# Shaping a minibinder for an AraC family ligand-binding domain

How does a small protein grip a surface where oily side chains lie among histidines, charged groups and exposed backbone? Covering the oily parts is favorable, but each polar group that gives up water needs a new partner. That is the problem posed by this site on an AraC family ligand binding domain-containing protein from Pseudomonas aeruginosa.

Target sequence: MAGLQHARIGASLEVASASLAGHRFEKHSHDEFVISANLCGLEDVWLDGRTFQADSGDLTLYNPGQIQGGGVRDGQPWRFASLYLPAAELASSLDLSSVEFDRPLLRSPALGRELAASIEALLASDRFARERGEERLLEFLGRLLAASGTRLPQRADPVSYTHLRAHETELHLVCR

Starting minibinder, 68 residues: MRVRYRAIFISAKDEEDLKKELEEKAKEKGIPLEFLNSENLKIELFEPPPPPPGTGPFVYFIMYRIID

The two are predicted to dock like this:
Amino acid sequence: MAGLQHARIGASLEVASASLAGHRFEKHSHDEFVISANLCGLEDVWLDGRTFQADSGDLTLYNPGQIQGGGVRDGQPWRFASLYLPAAELASSLDLSSVEFDRPLLRSPALGRELAASIEALLASDRFARERGEERLLEFLGRLLAASGTRLPQRADPVSYTHLRAHETELHLVCR
Amino acid sequence: MRVRYRAIFISAKDEEDLKKELEEKAKEKGIPLEFLNSENLKIELFEPPPPPPGTGPFVYFIMYRIID
Repeated sequence: MAGLQHARIGASLEVASASLAGHRFEKHSHDEFVISANLCGLEDVWLDGRTFQADSGDLTLYNPGQIQGGGVRDGQPWRFASLYLPAAELASSLDLSSVEFDRPLLRSPALGRELAASIEALLASDRFARERGEERLLEFLGRLLAASGTRLPQRADPVSYTHLRAHETELHLVCR
Repeated sequence: MRVRYRAIFISAKDEEDLKKELEEKAKEKGIPLEFLNSENLKIELFEPPPPPPGTGPFVYFIMYRIID
């Protein structure tokens, strides 16, 4: 069924979970980091003048103020889970000058599932489930920062990742 | 000067609640209340997924105009 759920967690952290059909967002920005897991559908993304596609199993990682837009084509299902993480809160919490994602796209079905599971728990009506969701979200953020904040230090370059994606292109793009 | 939009999400029970929640969010974001009018806002409504019924909070995706 089509719809979107949303919750504020604590003072300023927000999460959303969506199951949409043929939806497109107009160009806009957020003053938060926007970290999303694409769970189903092939998203056509416009980001700061560049275009690319986010497939099922990808995470999109947008810095505060980046202008984003896009969506799936008419009639196609689209499921995603998103985290809206305030820059001031993150910087303050970590005692860091800044955090920036160098690349807006990360192929990691496992991290995507962890984000989705964390957000599902945070959206639950049961308070105990929501508390567990907060713990899961923190674990997710740690893994994400390690995976994405690591400037490609190992020489396993993007070509190796591209090989894995090529094998995965034989998979169906249709959501369950 | 370029016209740009920044987005927020608001969960609200109905339109009366939406107005209240929007004014509170505007204070948090530093948005002048006089900017909260139809010429400066674009609003999309997302209903809660059924089931459970649409008695839960409706979710509004709101794009508000920013001026640099």

Every structure and binding outcome here is computed from a modeled interface, not measured. Each variant is made from the best design so far, the incumbent, and compared with it. Replacements are always in the binder.

## Leucine for Arg6, glutamine for Phe9

On the binder's first strand, Arg6 rests against target His30 and Asp31, and Phe9 against target Leu4, His6 and Tyr84. What happens with leucine in place of Arg6 and glutamine in place of Phe9?

The result is a large predicted loss, with no reliable bound arrangement. A polar amide may be a poor substitute for a ring on this partly oily patch, though either replacement could be responsible.

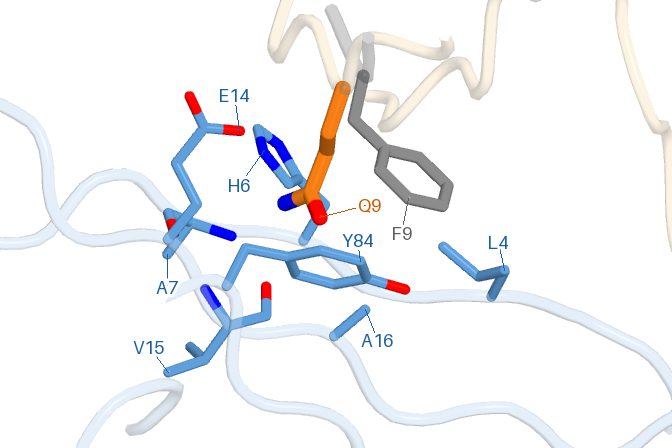
Glutamine (orange) in place of Phe9 (gray), overlaid on the earlier pose, with target residues including Leu4, His6 and Tyr84 in blue. In every panel, a dashed line is a polar contact in that particular model; the text goes by what most predictions agree on, which may be fewer bonds.

## Serine for Ala7, alanine for Phe61

Binder Ala7 touches target His28 and hydrogen-bonds through its backbone to target Ser29 and His30. Phe61, on the binder's third strand, meets target Phe25 and His28. How does the design fare with serine in place of Ala7 and alanine in place of Phe61?

It is predicted to bind far more weakly. Serine preserves the contacts at position 7, and binder Arg6 gains a hydrogen bond to target Ser29, but the new alanine reaches nothing consistently. Lost aromatic packing is the likelier cause.

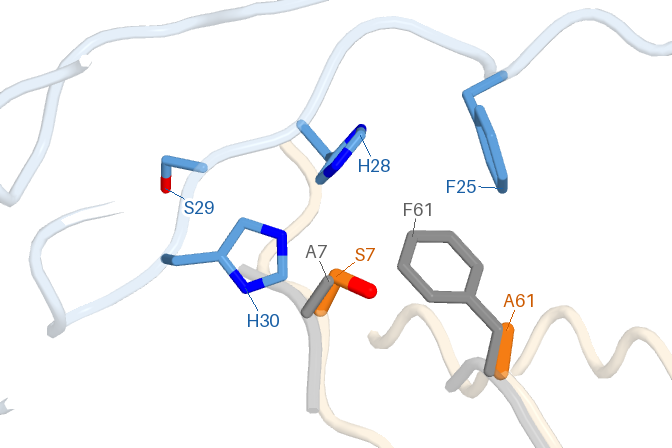
Serine for Ala7 and alanine for Phe61, with target Phe25, His28, Ser29 and His30.

## Tyrosine for Val3, alanine for Asn37

Neither Val3, on the binder's first strand, nor its loop residue Asn37 has a lasting target contact. What comes of tyrosine in place of Val3 and alanine in place of Asn37?

This variant outperforms the start in silico and becomes the incumbent. Neither new residue engages the target, so the contacts do not explain the gain.

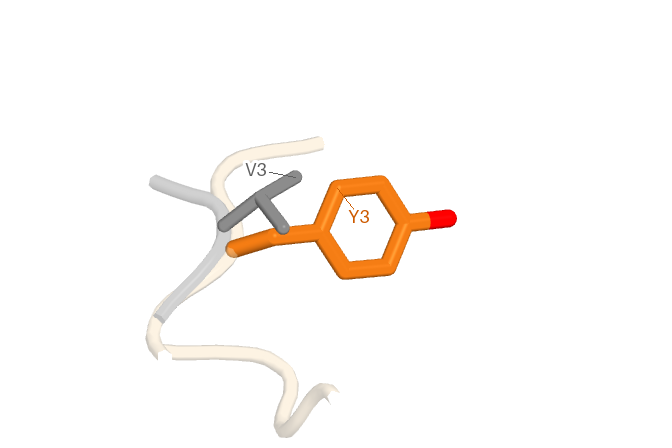
Tyrosine for Val3, with no target residue near enough to draw.

## Serine for Ala7, leucine for Lys29

Binder Ala7 lies along target His28, Ser29 and His30, while Lys29 in the binder's helix forms salt bridges with target Asp31 and Glu32. What do serine in place of Ala7 and leucine in place of Lys29 do?

Predicted affinity decreases sharply. Serine hydrogen-bonds to target Ser29 and His30, but leucine loses both salt bridges. Removing a positive charge beside two acids is a plausible cost, although serine has now appeared in two losses and may share the blame.

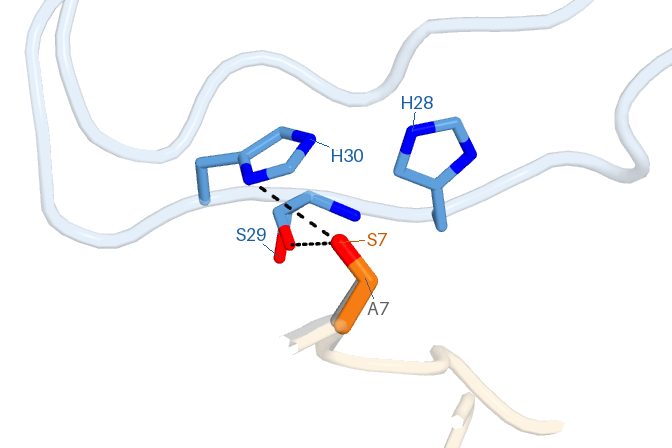
Serine for Ala7, beside target His28, Ser29 and His30.

## Histidine for Tyr5, asparagine for Phe61

Tyr5, on the binder's first strand, pairs backbones with target Ser29, and binder Phe61 leans on target Phe25 and His28. What follows from histidine in place of Tyr5 and asparagine in place of Phe61?

The variant underperforms badly in silico. Histidine keeps the backbone pairing and touches target His28, but asparagine only grazes target Phe25, and binder Glu44 loses its packing against target His23. The small amide probably cannot cover the surface that the phenyl ring did.

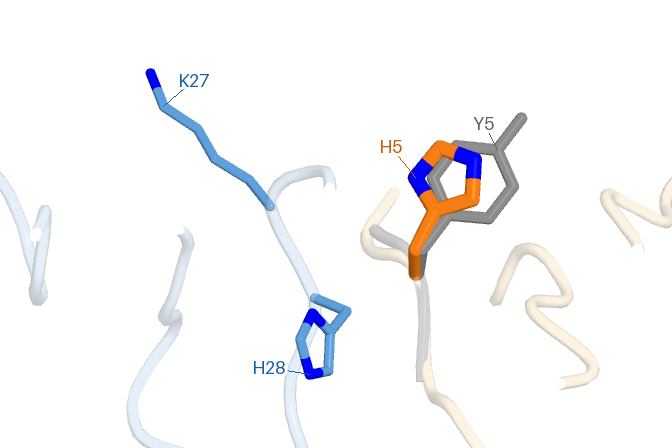
Histidine for Tyr5, near target Lys27 and His28.

## Valine for Arg6, asparagine for Pro48

Binder Arg6 now sits against target Asp31, and Pro48, in the binder's proline-rich loop, brushes target Gly3 and Leu4. How does the interface respond to valine in place of Arg6 and asparagine in place of Pro48?

Predicted affinity increases, and both replacements carry forward. The new residues touch the target only lightly, but the loop's contacts change: binder Pro50 gains a backbone hydrogen bond to target Gln5, and binder Pro52 settles against target Ala7 and Leu123. These may outweigh the packing lost between binder Glu44, Pro49 and Pro50 and target His23, Gln5 and Met1, respectively.

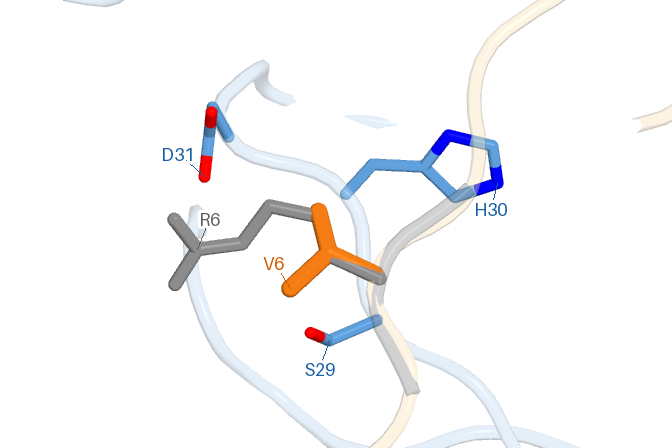
Valine for Arg6, beside target Ser29, His30 and Asp31.

## Valine for Asn48, glutamate for Met63

Binder Asn48 skims target Leu4, Gln5 and His6, while Met63, on the binder's third strand, lies against target Glu26 and His28. What is the effect of valine in place of Asn48 and glutamate in place of Met63?

A large predicted loss follows. Glutamate still touches target His28 but brings a negative charge close to target Glu26, suggesting repulsion. Valine makes little contact, the loop lets go of target Gln5 at Pro50 and of target Ala7 at Pro52, and binder Tyr5 loses its packing against target His28.

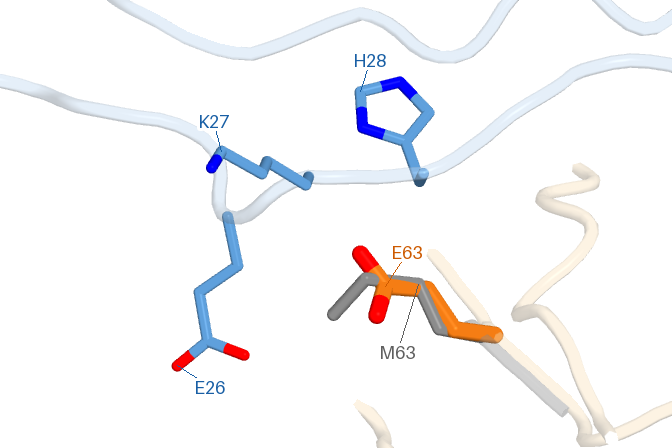
Glutamate for Met63, near target Glu26, Lys27 and His28.

## Asparagine for Lys42 and Phe61

Lys42, on the binder's second strand, forms a salt bridge with target Glu26, and binder Phe61 covers target Phe25 and His28. What happens with asparagine in place of each?

Binding is predicted to be much weaker, and no dependable pose emerges. Giving up a charge pair and an aromatic contact together probably leaves too little to hold this stretch of the target.

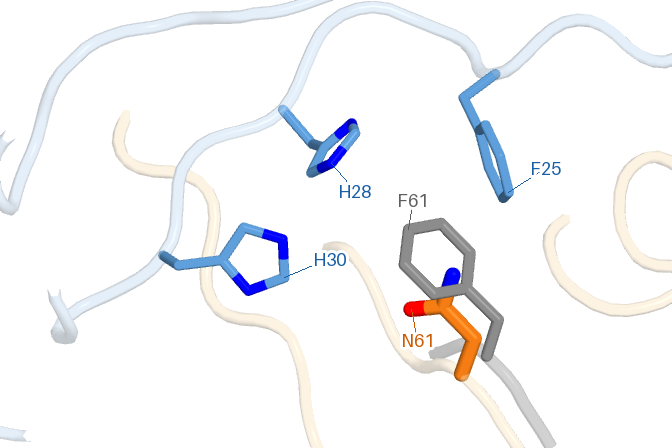
Asparagine for Phe61, overlaid on the earlier pose, with target Phe25, His28 and His30.

## Lysine for Arg4, leucine for Pro49

Arg4, on the binder's first strand, just reaches target Ser29, and binder Pro49 runs loosely along target Ala2 through Gln5. How do lysine in place of Arg4 and leucine in place of Pro49 fare?

They underperform by a wide margin in silico. The binder cannot be placed with confidence, leaving no contacts to explain why.

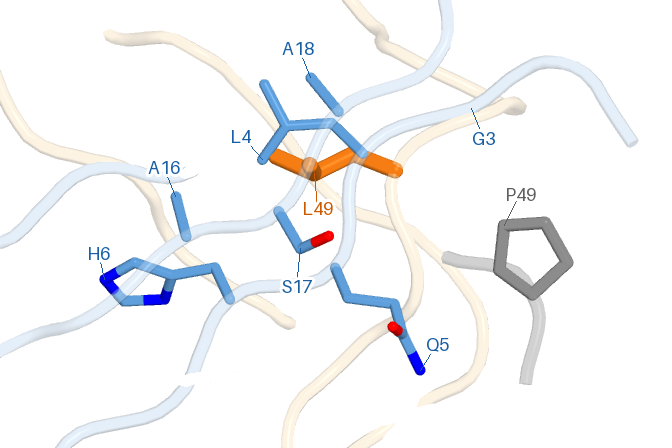
Leucine for Pro49, overlaid on the earlier pose, with target residues including Gly3, Leu4 and Gln5.

## Valine for Ile10, leucine for Pro49

Ile10, on the binder's first strand, has no stable target partner, and binder Pro49 has only glancing ones. What about valine in place of Ile10 with leucine in place of Pro49?

This pair brings a predicted gain and becomes the incumbent. The contacts offer no clear reason: valine has none that last, leucine grazes target Gln5, and binder Lys29 loses its bridge to target Asp31. Since leucine is tolerated here, suspicion for the previous loss shifts toward lysine at position 4.

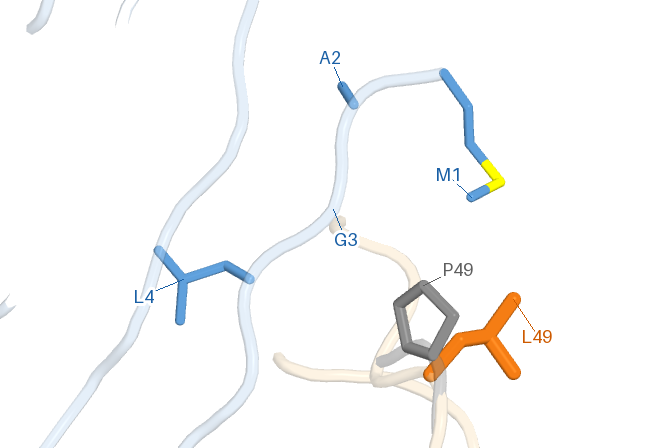
Leucine for Pro49, near target Met1, Ala2, Gly3 and Leu4.

## Lysine for Arg4, serine for Pro50

Binder Arg4 now hydrogen-bonds to target Ser29, and the backbone of binder Pro50 to target Gln5. What results from lysine in place of Arg4 and serine in place of Pro50?

Predicted affinity falls steeply. The binder adopts a different pose, with lysine disengaged and serine brushing target Arg151 and Leu152. Lysine keeps arginine's charge but not its hydrogen-bonding geometry, and serine may loosen the loop; either could matter.

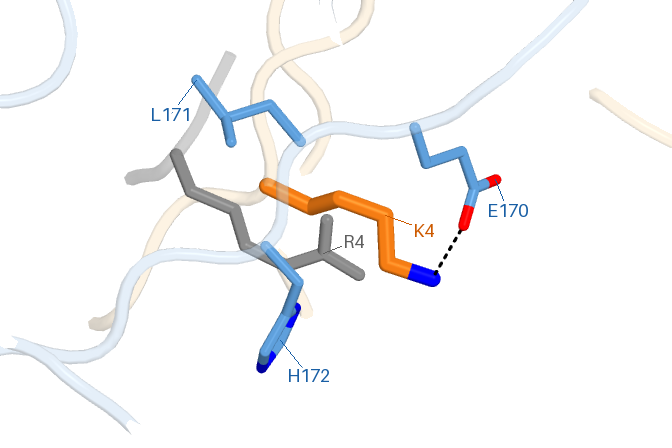
Lysine for Arg4, with the old binder overlaid on the new pose, near target Glu170, Leu171 and His172.

## Lysine for Ser11, serine for Pro50

Ser11, on the binder's first strand, has lost its original hydrogen bond to target His6, while binder Pro50 holds target Gln5. What do lysine in place of Ser11 and serine in place of Pro50 bring?

They bring a large predicted loss, with no trustworthy pose. Serine at position 50 is common to this variant and the previous one, hinting that proline's restricted backbone matters, though lysine may also contribute.

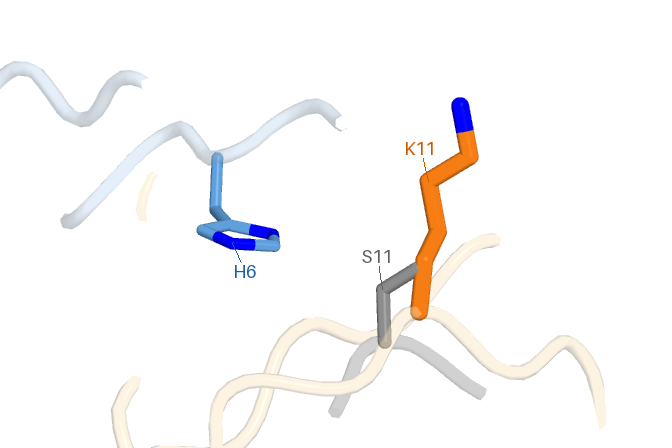
Lysine for Ser11, overlaid on the earlier pose, beside target His6.

## Lysine for Ser11, proline for Glu47

Binder Ser11 lacks a steady partner, whereas Glu47, on the binder's second strand, pairs backbones with target Leu4. How does the design take lysine in place of Ser11 and proline in place of Glu47?

It is predicted to bind much more weakly. Lysine finds no partner, and although a backbone bond to target Leu4 survives, the pose shifts. Binder Pro52 leaves target Ala7 and Leu123, and binder Lys42 loses its packing against target Glu26. Proline, which lacks a backbone NH, may distort the strand.

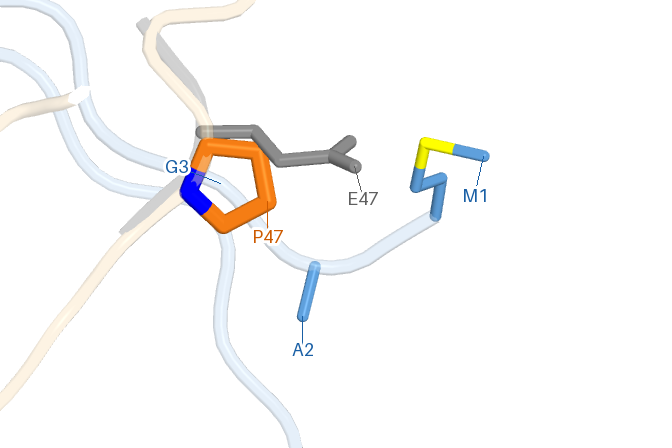
Proline for Glu47, near target Met1, Ala2 and Gly3.

## Serine for Pro50, valine for Ile62

Binder Pro50 bonds to target Gln5, and Ile62, on the binder's third strand, makes no sustained target contact. What happens with serine in place of Pro50 and valine in place of Ile62?

The variant underperforms heavily in silico. The pose changes, leaving serine just touching target Leu152 and valine still unengaged. No variant with this serine has kept the incumbent's pose, which suggests that proline helps organize the loop.

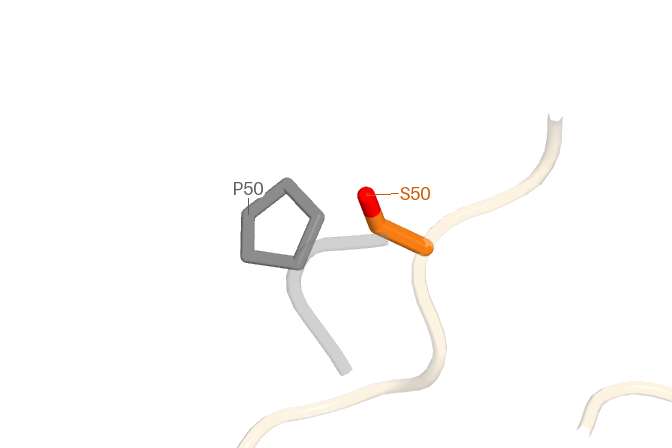
Serine for Pro50, with the old binder overlaid on the new pose and no target residue near enough to draw.

## Lysine for Ser11, aspartate for Pro52

Binder Ser11 is unengaged, while Pro52 in the binder's loop nestles against target Ala7 and Leu123. What comes of lysine in place of Ser11 and aspartate in place of Pro52?

Predicted affinity decreases. Lysine hydrogen-bonds to the backbone of target His6, but aspartate, probably ill suited to a nonpolar patch, makes no lasting contact. The loop picks up packing against target Gly3 and Gln5 while losing its hydrogen bond to the latter and its contact with target Ser125.

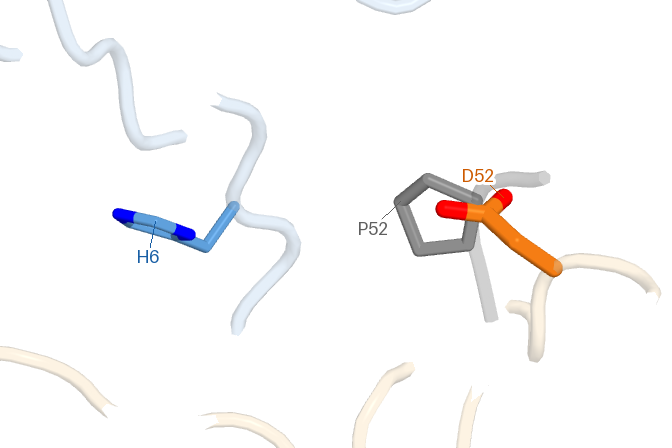
Aspartate for Pro52, with the old binder overlaid on the new pose, near target His6.

## Aspartate for Lys42, histidine for Phe61

Binder Lys42 pairs with target Glu26, and binder Phe61 spans target Phe25 and His28. How do aspartate in place of Lys42 and histidine in place of Phe61 compare?

The outcome is a predicted loss. Aspartate forfeits the salt bridge, and histidine keeps only target Phe25. The drop is smaller than in variants with alanine or asparagine at position 61, perhaps because a ring remains, though the accompanying replacements differ.

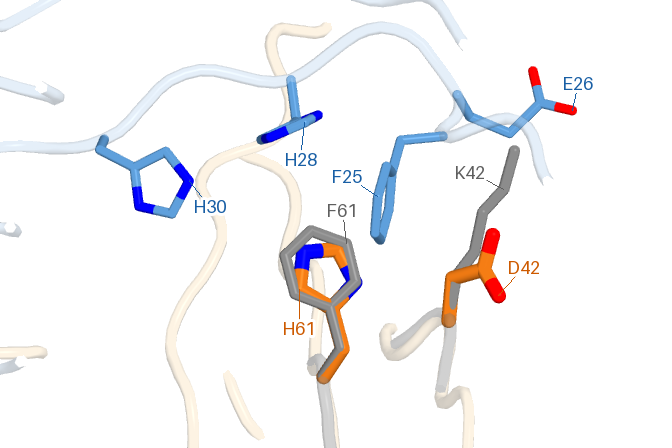
Histidine for Phe61 and aspartate for Lys42, with target Phe25, Glu26, His28 and His30.

## Asparagine for Ala37, aspartate for Pro50

Binder Ala37 has no regular target contact, and binder Pro50 offers its backbone to target Gln5. What is the effect of restoring asparagine in place of Ala37, with aspartate in place of Pro50?

The variant is predicted to bind more weakly. Asparagine stays unengaged and aspartate keeps the backbone bond, while binder Lys42 loses its packing against target Glu26. The contacts explain little, but reduced loop rigidity would fit both this and the serine variants.

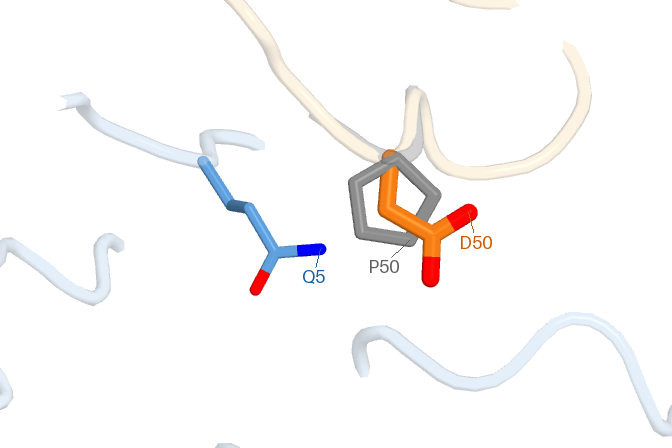
Aspartate for Pro50, beside target Gln5.

## What this target wants from a binder

The best design carries Tyr3, Val6, Val10, Ala37, Asn48 and Leu49. It has a confidently modeled interface and is predicted to bind far more tightly than the start.

Its sequence: MRYRYVAIFVSAKDEEDLKKELEEKAKEKGIPLEFLASENLKIELFENLPPPPGTGPFVYFIMYRIID

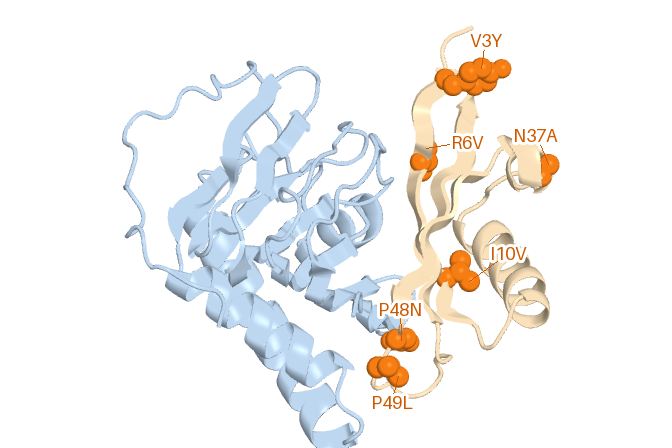
The final complex, with the target pale blue, the binder pale orange and side chains that differ from the start as orange spheres.

The retained replacements arrived in pairs and touch the target lightly at most, so none earns individual credit. Other positions carry the interface. The predictions favor a nonpolar center, with binder Phe9 and Val59 against target Leu4 and His6, binder Phe46 against target Leu4, Leu20, His23 and Phe25, and binder Phe61 across target Phe25 and His28. Backbone bonds align it, from binder Tyr5 and Ala7 to target Ser29 and from binder Glu47 to target Leu4.

Around that center, they favor complementary polar groups. Binder Lys25, Glu28, Lys29 and Lys42 pair with target Glu14, Arg8, Glu32 and Glu26, respectively, while binder Arg4 and Glu44 hydrogen-bond to target Ser29 and His23. In the loop they favor binder Pro50 and Pro52, with neighboring Pro53 against target Ser125 and Arg130. Binder positions 25, 28, 44, 46, 53 and 59 were never varied, so their roles rest on modeled contacts alone.

Although no replacement was tested singly, the predictions argue against small or polar residues at the binder's aromatic positions 9 and 61, serine at 7, lysine at 4 or 11, proline at 47, acids near target Glu26, and giving up the charge of Lys29 or the prolines at 50 and 52.